Client: The target is the SCP domain-containing protein from Campylobacterota.

Target sequence: MRAKPRRCGNKVYAAAKPLQWNDTLYKAAYEHSKDMAMCCHFSHEGSGRESDWTAKAQALGRCSSFVNRIENNGYTRHRTVAENIAYGANTLKDVMQQWISSEGHCRNIMNPTFTDFGMAKAAASDGRYYWTQTFGADIP

Starting minibinder: MTTPEEVYEYIVKEFELKNISEEDKKEILEIIKSNKYKYMSPERAAFKLAPILWDKGFPVKYN

Folding the sequences together gives this model.
Amino acid sequence: MRAKPRRCGNKVYAAAKPLQWNDTLYKAAYEHSKDMAMCCHFSHEGSGRESDWTAKAQALGRCSSFVNRIENNGYTRHRTVAENIAYGANTLKDVMQQWISSEGHCRNIMNPTFTDFGMAKAAASDGRYYWTQTFGADIP
Amino acid sequence: MTTPEEVYEYIVKEFELKNISEEDKKEILEIIKSNKYKYMSPERAAFKLAPILWDKGFPVKYN
Repeated sequence: MRAKPRRCGNKVYAAAKPLQWNDTLYKAAYEHSKDMAMCCHFSHEGSGRESDWTAKAQALGRCSSFVNRIENNGYTRHRTVAENIAYGANTLKDVMQQWISSEGHCRNIMNPTFTDFGMAKAAASDGRYYWTQTFGADIP
Repeated sequence: MTTPEEVYEYIVKEFELKNISEEDKKEILEIIKSNKYKYMSPERAAFKLAPILWDKGFPVKYN
């Protein structure tokens, strides 16, 4: 994914070490993909509804943020986190191409500060997928 | 338990790989077997391995 240099908008990123799979980042991505698909809600903000498990579990009184979801699912010892979302791609190939082609999403993928990732998708009732990719820089 | 073949088939579907050589199929299976896959769904295992497979060029080579 990032083993070769890549241009994201007007910035060229050097090759970076492979991201390591993290189950708690996966769980955050799964929660948000499911929430978006259940509510037809395309946003980094959770819906605040029943499928926004973090908002309900922590009694936030408001919609969850991606940081809330990441920390609620267990990724709590981190310097920074980020999130990519997409709607409509049917395959992993397509969603990765969409993200790489988008300046902001590409910069998250290529940012050498991130060490960990998770990714999930969920099908909406229309048969299209909502995708979430989560990134974290853990504290050594 | 998930098998390496189930993960392989999910990878083929998700990367839209066509006409994979026997040599490359063997390499992909060895990548799968070299990682923890048995106690997760084929989907999760495929997503975990996706960066490695992308960096080896399989999506470009077979698309």

Consultant: Every structure and every change in binding discussed here is predicted, not measured.

Client: The first mutant is E14S+E43R+F47M. Binder E14 hydrogen-bonds to the target backbone at L92 and K93 and forms a salt bridge with target K121, which binder E43 grazes. Binder F47 nestles among target W21, L92, M119, A120, K121 and W131. Is this mutant predicted to bind less well than the starting design?

Consultant: Yes, far less well. No reliable bound arrangement emerges. Losing the salt bridge or the aromatic ring could be responsible, but the substitutions cannot be separated.

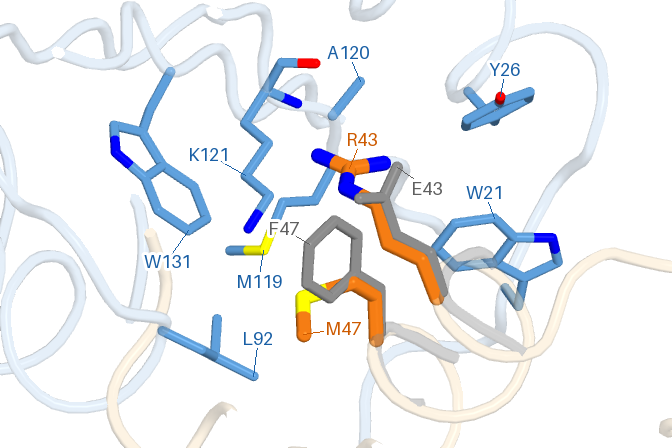
F47M and E43R overlaid on the earlier pose, with old side chains gray, new ones orange, and target W21, L92 and K121 among the residues in blue. The close-ups each come from a single predicted structure, whose polar contacts are dashed; the text follows the consensus of the predictions, so the two can differ.

Client: Binder P51, in helix 3, touches target F117 and shares a backbone hydrogen bond with target M1. After P51A, is the binder expected to attach better?

Consultant: No, about as before, so P51 stays. Alanine keeps the F117 contact without the M1 bond. Binder R44 gains a salt bridge to target D23 while some packing elsewhere disappears, perhaps an even trade.

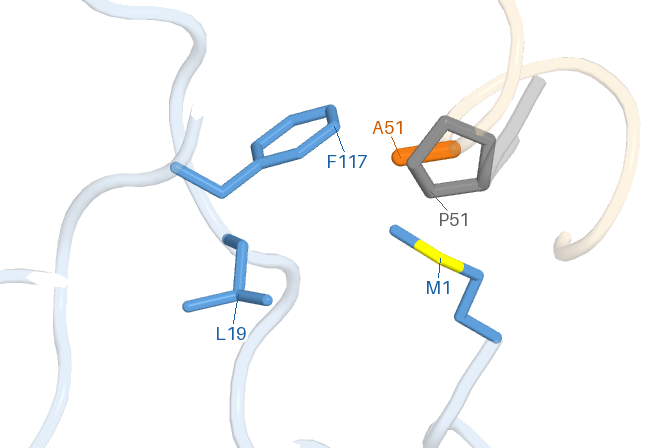
P51A beside target M1, L19 and F117.

Client: K13A+E14L+E43D replaces binder E14 along with K13 and E43, which only brush target T91 and K121, respectively. Does it make the modelled binder stickier?

Consultant: No, much less sticky in the prediction, with no settled placement. Leucine cannot reproduce the glutamate's polar side-chain bonds, though the other substitutions may contribute.

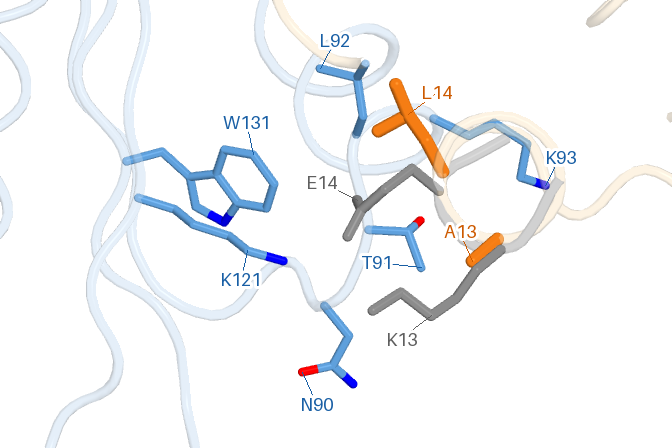
E14L and K13A overlaid on the earlier pose, near target T91, L92, K93 and K121.

Client: E14Q+R44I+F47L alters binder E14 and F47 again, plus R44, which lies against target W21 and Y26. Is binding predicted to be less or more avid?

Consultant: Far less avid. The modelled complex becomes uncertain. Two charges and an aromatic ring vanish together, so no single loss can take the blame.

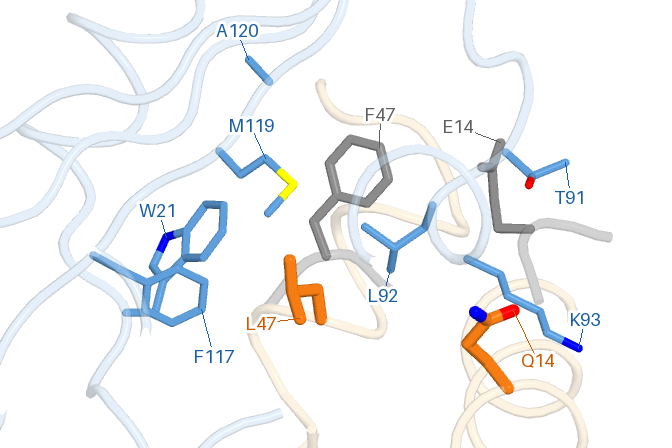
F47L and E14Q with target W21, L92, K93 and M119.

Client: Binder I20 sits in a loop and makes no lasting target contact. What's the computed binding outcome of I20V?

Consultant: A large predicted reduction, with no dependable fit to the target. Contacts do not explain it; possibly the larger isoleucine supports the binder's own fold.

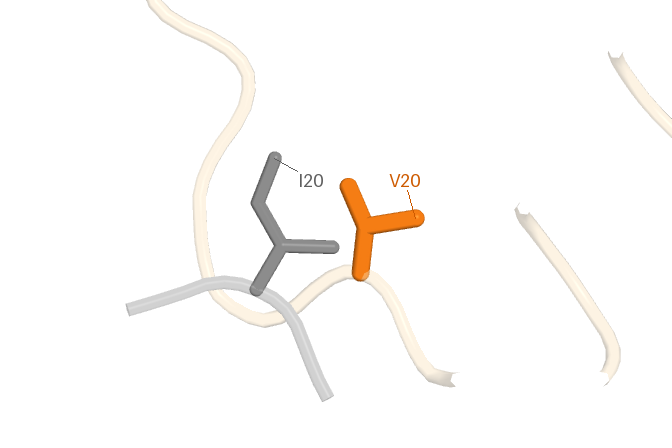
I20V, with no target residue close enough to draw.

Client: Next is K36G+A50V+W54Y. Binder K36 is in a loop without steady target contact. In helix 3, binder A50 touches target L92, and binder W54 meets target M1, K93, M96 and I100. Is this mutant predicted to bind less well?

Consultant: No, it is predicted to bind better, and it becomes the working design. V50 reaches target M96 as well as L92, while Y54 keeps the tryptophan's partners except K93. Target K121 gains a hydrogen bond from binder Y10 and a salt bridge from binder E43. Fuller hydrophobic packing may help, but the credit belongs to the set.

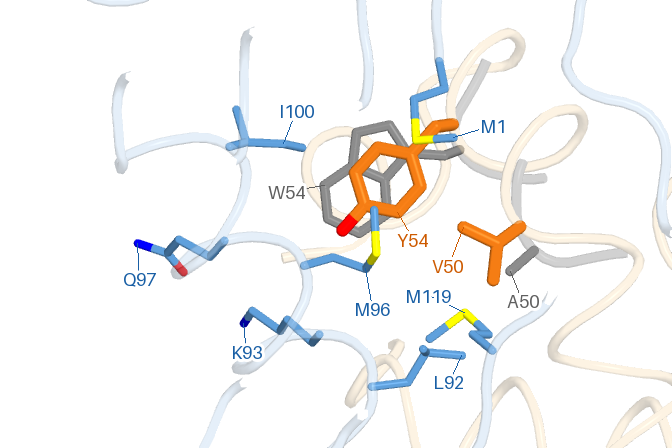
W54Y and A50V with target M1, L92, K93, M96 and I100.

Client: F15I+F47L+D55E changes binder F47 along with F15, which rests on target L92 and K93, and binder D55, which hydrogen-bonds to the backbone of target M1, R2 and A3. Is the binder expected to attach better?

Consultant: No, far less well than the working design, and no convincing complex is predicted. Aliphatic side chains may fit poorly where the rings were, or the longer acid may overshoot its partners.

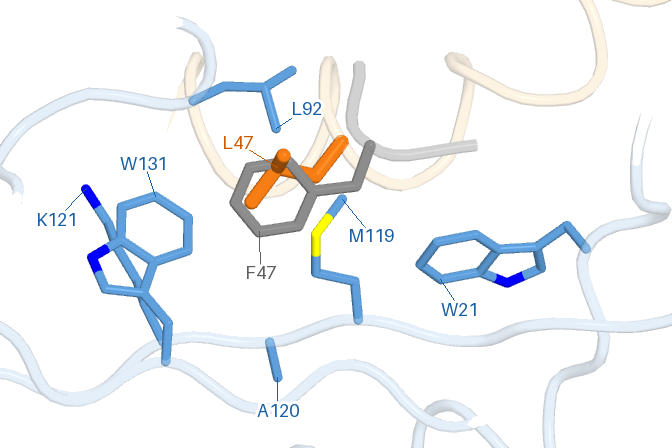
F47L among target W21, L92, M119, A120, K121 and W131.

Client: E14L+E43W+D55V replaces both binder glutamates paired with target K121, and the aspartate holding the start of the target chain. Does it make the binder stickier?

Consultant: No, far less sticky, by prediction. It finds no clear position, plausibly because hydrophobic side chains cannot replace those salt bridges and hydrogen bonds.

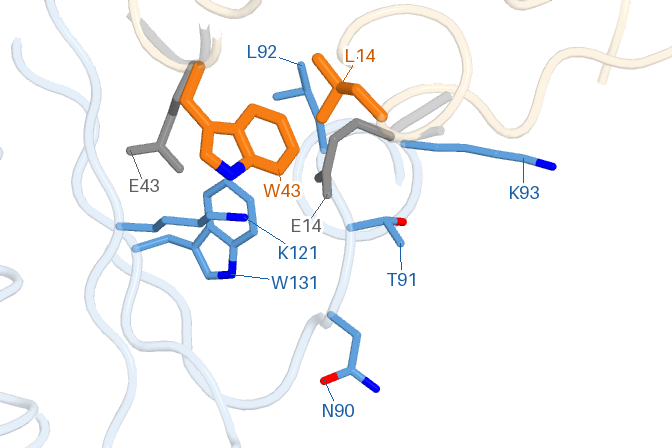
E14L and E43W overlaid on the earlier pose, near target L92, K93, K121 and W131.

Client: Binder R44 still leans on target W21 and Y26. With R44I alone, should the mutant bind less or more avidly than the working design?

Consultant: Far less avidly in the prediction, which leaves the binder's placement unresolved. Arginine offers a long, flexible stem and a charged tip, and short, branched isoleucine probably cannot cover the same aromatic surface.

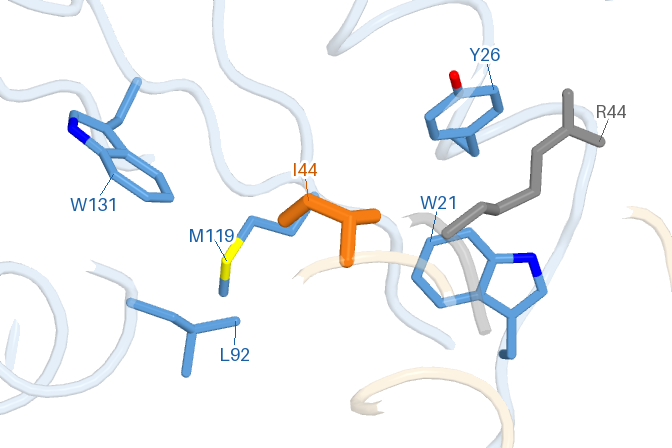
R44I with target W21 and Y26.

Client: Binder loop residue E16 hydrogen-bonds to target T91 and touches target K93, but sits near the like charge of target D94. What's the binding outcome of E16T?

Consultant: A large predicted reduction, with no trustworthy bound structure. Threonine may be too short to keep those contacts, which would outweigh any relief from repulsion.

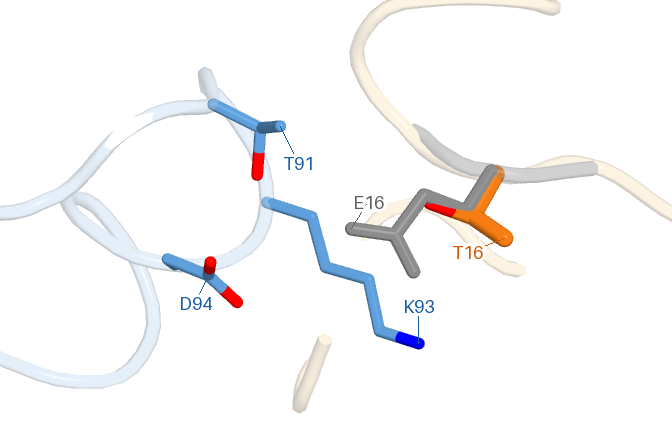
E16T overlaid on the earlier pose, beside target T91, K93 and D94.

Client: Binder D55 holds the backbone of target M1, R2 and A3. Does the D55N mutant bind less well than the working design?

Consultant: Yes, it is predicted to bind far less well. N55 loses those hydrogen bonds and touches target P18 instead. Binder P51 also loses its bond to target M1, and binder Y54 leaves target I100. Backbone NH groups likely favor a charged carboxylate over a neutral amide of similar size.

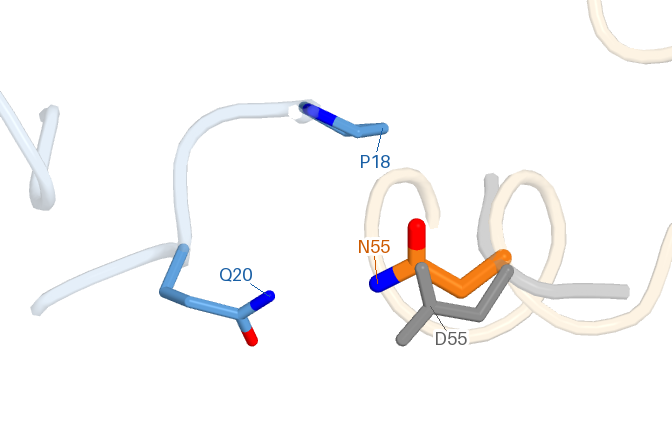
D55N near target P18 and Q20, with the old binder overlaid on the new pose.

Client: E16Q+R44M+F47Y changes the binder residues that contact target T91 and K93, target W21 and Y26, and the target pocket around M119 and W131. Does the binder attach better in the prediction?

Consultant: No, much less well, and the computed arrangement is unreliable. Tyrosine's hydroxyl may suit that largely nonpolar pocket poorly, but two charges also disappear.

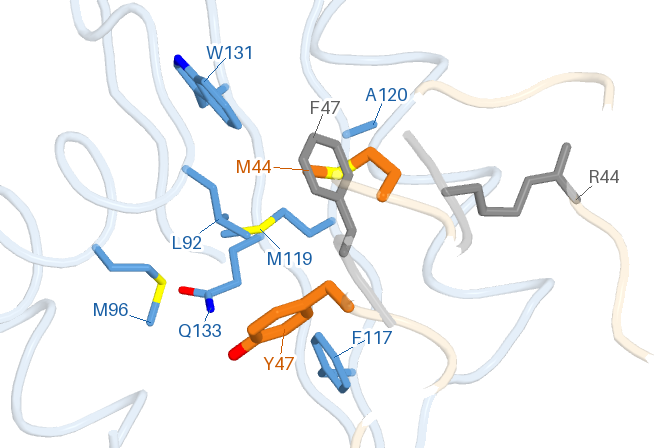
F47Y and R44M with target L92, M96, F117, M119 and W131.

Client: E14V changes only the helix 1 glutamate that bonds to target L92, K93 and K121. Is it expected to make the binder stickier?

Consultant: No, less sticky in the prediction. Binder V14 keeps the backbone-to-backbone bonds and touches target L92, but loses the salt bridge and the additional bond to the L92 backbone. Binder E16 also lets go of target T91 and K93. The glutamate probably helps position this whole stretch.

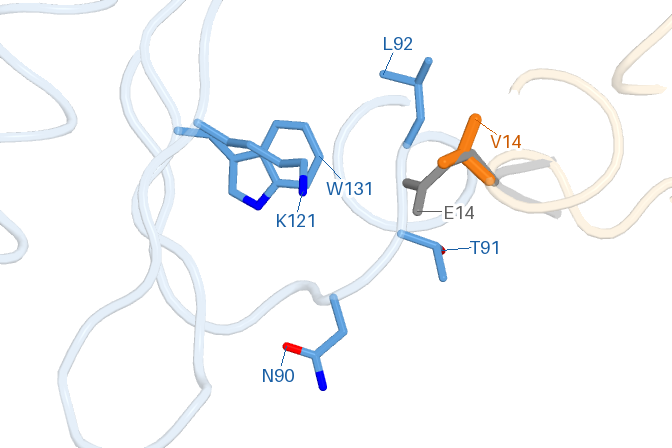
E14V beside target T91, L92, K121 and W131.

Client: Binder Y54, in helix 3, lies against target M1, M96 and I100. Should the Y54Q mutant bind less or more avidly than the working design?

Consultant: Far less avidly, according to the prediction, and where it would sit on the target is unclear. Those three partners have nonpolar side chains, and both tryptophan and tyrosine offer them a broad ring. Smaller, polar glutamine probably cannot cover that patch, and Y54 stays.

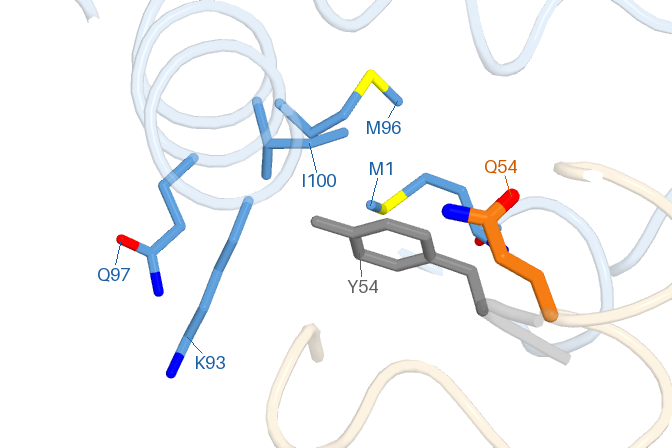
Y54Q with target M1, K93, M96, Q97 and I100.

Client: In the working design, binder P51 rests against target M1 and F117 and retains its backbone bond to M1. What's the binding outcome of P51A here?

Consultant: A predicted improvement, and it is carried forward. A51 keeps only the F117 contact. Binder V50 gains target M119, and binder R44 trades target W21 for a salt bridge with target D23. Binder Y54 and D55 lose packing against target I100 and M1, respectively. Removing proline may let helix 3 settle in a way that valine at 50 can exploit, which would explain why the same substitution is neutral in the starting design.

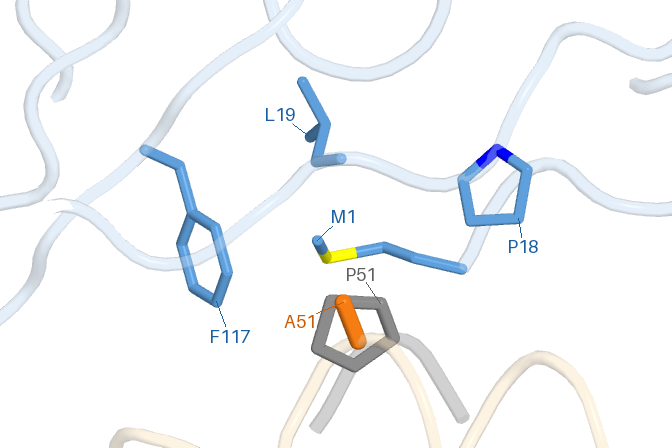
P51A beside target M1, P18, L19 and F117.

Client: Binder E43, in helix 3, touches target K121 and forms a salt bridge with it. Is the E43D mutant predicted to bind less well than the working design?

Consultant: No, it is predicted to bind about as well, and E43 stays. Aspartate has the same charge but is one carbon shorter, and it keeps no lasting contact with the target. Binder E16 also loses its hydrogen bond to target T91. The salt bridge from position 43 seems to add little, perhaps because binder E14 already pairs with the same lysine.

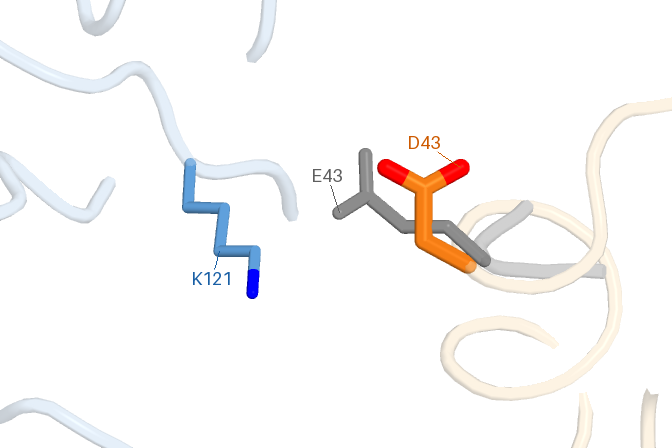
E43D beside target K121.

Client: Binder P59 lies in the loop after helix 3 and has no persistent contact with the target. After P59A, is the binder expected to attach better?

Consultant: Yes, it is predicted to attach better, and the substitution joins the working design. A59 has no regular partner on the target either, and binder N63 loses its hydrogen bond to target K93, so the contacts do not account for the gain. Replacing the rigid proline may give the loop more freedom to settle.

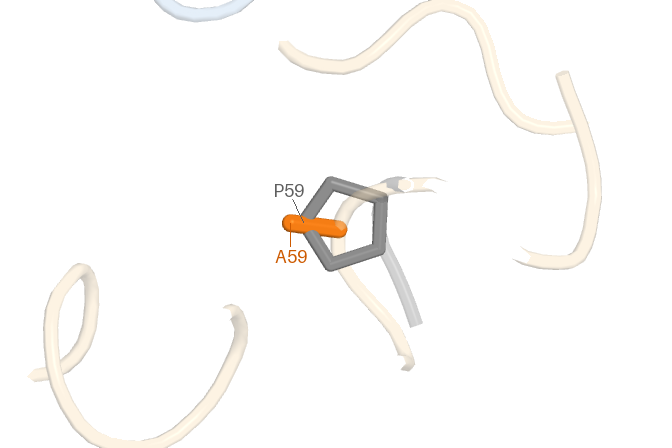
P59A, with no target residue close enough to draw.

Client: Which design comes out best overall?

Consultant: The one carrying K36G+A50V+P51A+W54Y+P59A. It is predicted to bind far better than the starting design, and its interface is modelled with confidence. In this complex, binder A51 also shows the backbone hydrogen bond to target M1.

Final sequence: MTTPEEVYEYIVKEFELKNISEEDKKEILEIIKSNGYKYMSPERAAFKLVAILYDKGFAVKYN

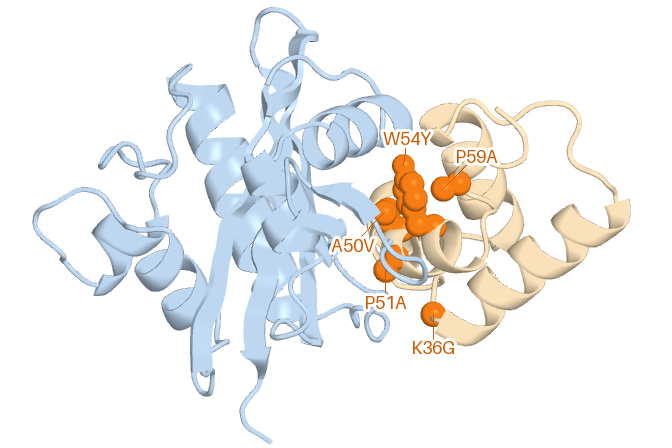
The whole final complex, with the target pale blue, the binder pale orange, and the side chains that differ from the start as orange spheres.

Client: What does this target want from a binder?

Consultant: The predictions favor a nonpolar face on helix 3, bordered by well-placed charges. On that face, binder F47 fills the pocket lined by target W21, L92, M119 and W131. Every mutant replacing it fares badly, though always with other substitutions present. Binder position 54 appears to need an aromatic ring against target M1 and M96. Valine at 50 and alanine at 51 complete the packing over target L92, M96, M119 and F117, although the valine is never introduced alone and the alanine's benefit depends on the surrounding design.

Around that face, the predictions favor glutamate at binder position 14 for target K121 and the L92 backbone, and glutamate at 16 for target T91 and K93. They also favor arginine at 44 for target D23 and Y26, and aspartate at 55 for the backbone at the start of the target chain. Position 43 is more forgiving and accepts a shorter acid.

The substitutions to avoid, on these predictions, are uncharged replacements at binder positions 14, 16, 44 and 55, even one as close in shape as D55N, and a polar side chain without a ring at 54. Binder residues away from the interface need care too: the predictions favor alanine over proline at 59, and keeping isoleucine at 20 over trimming it to valine.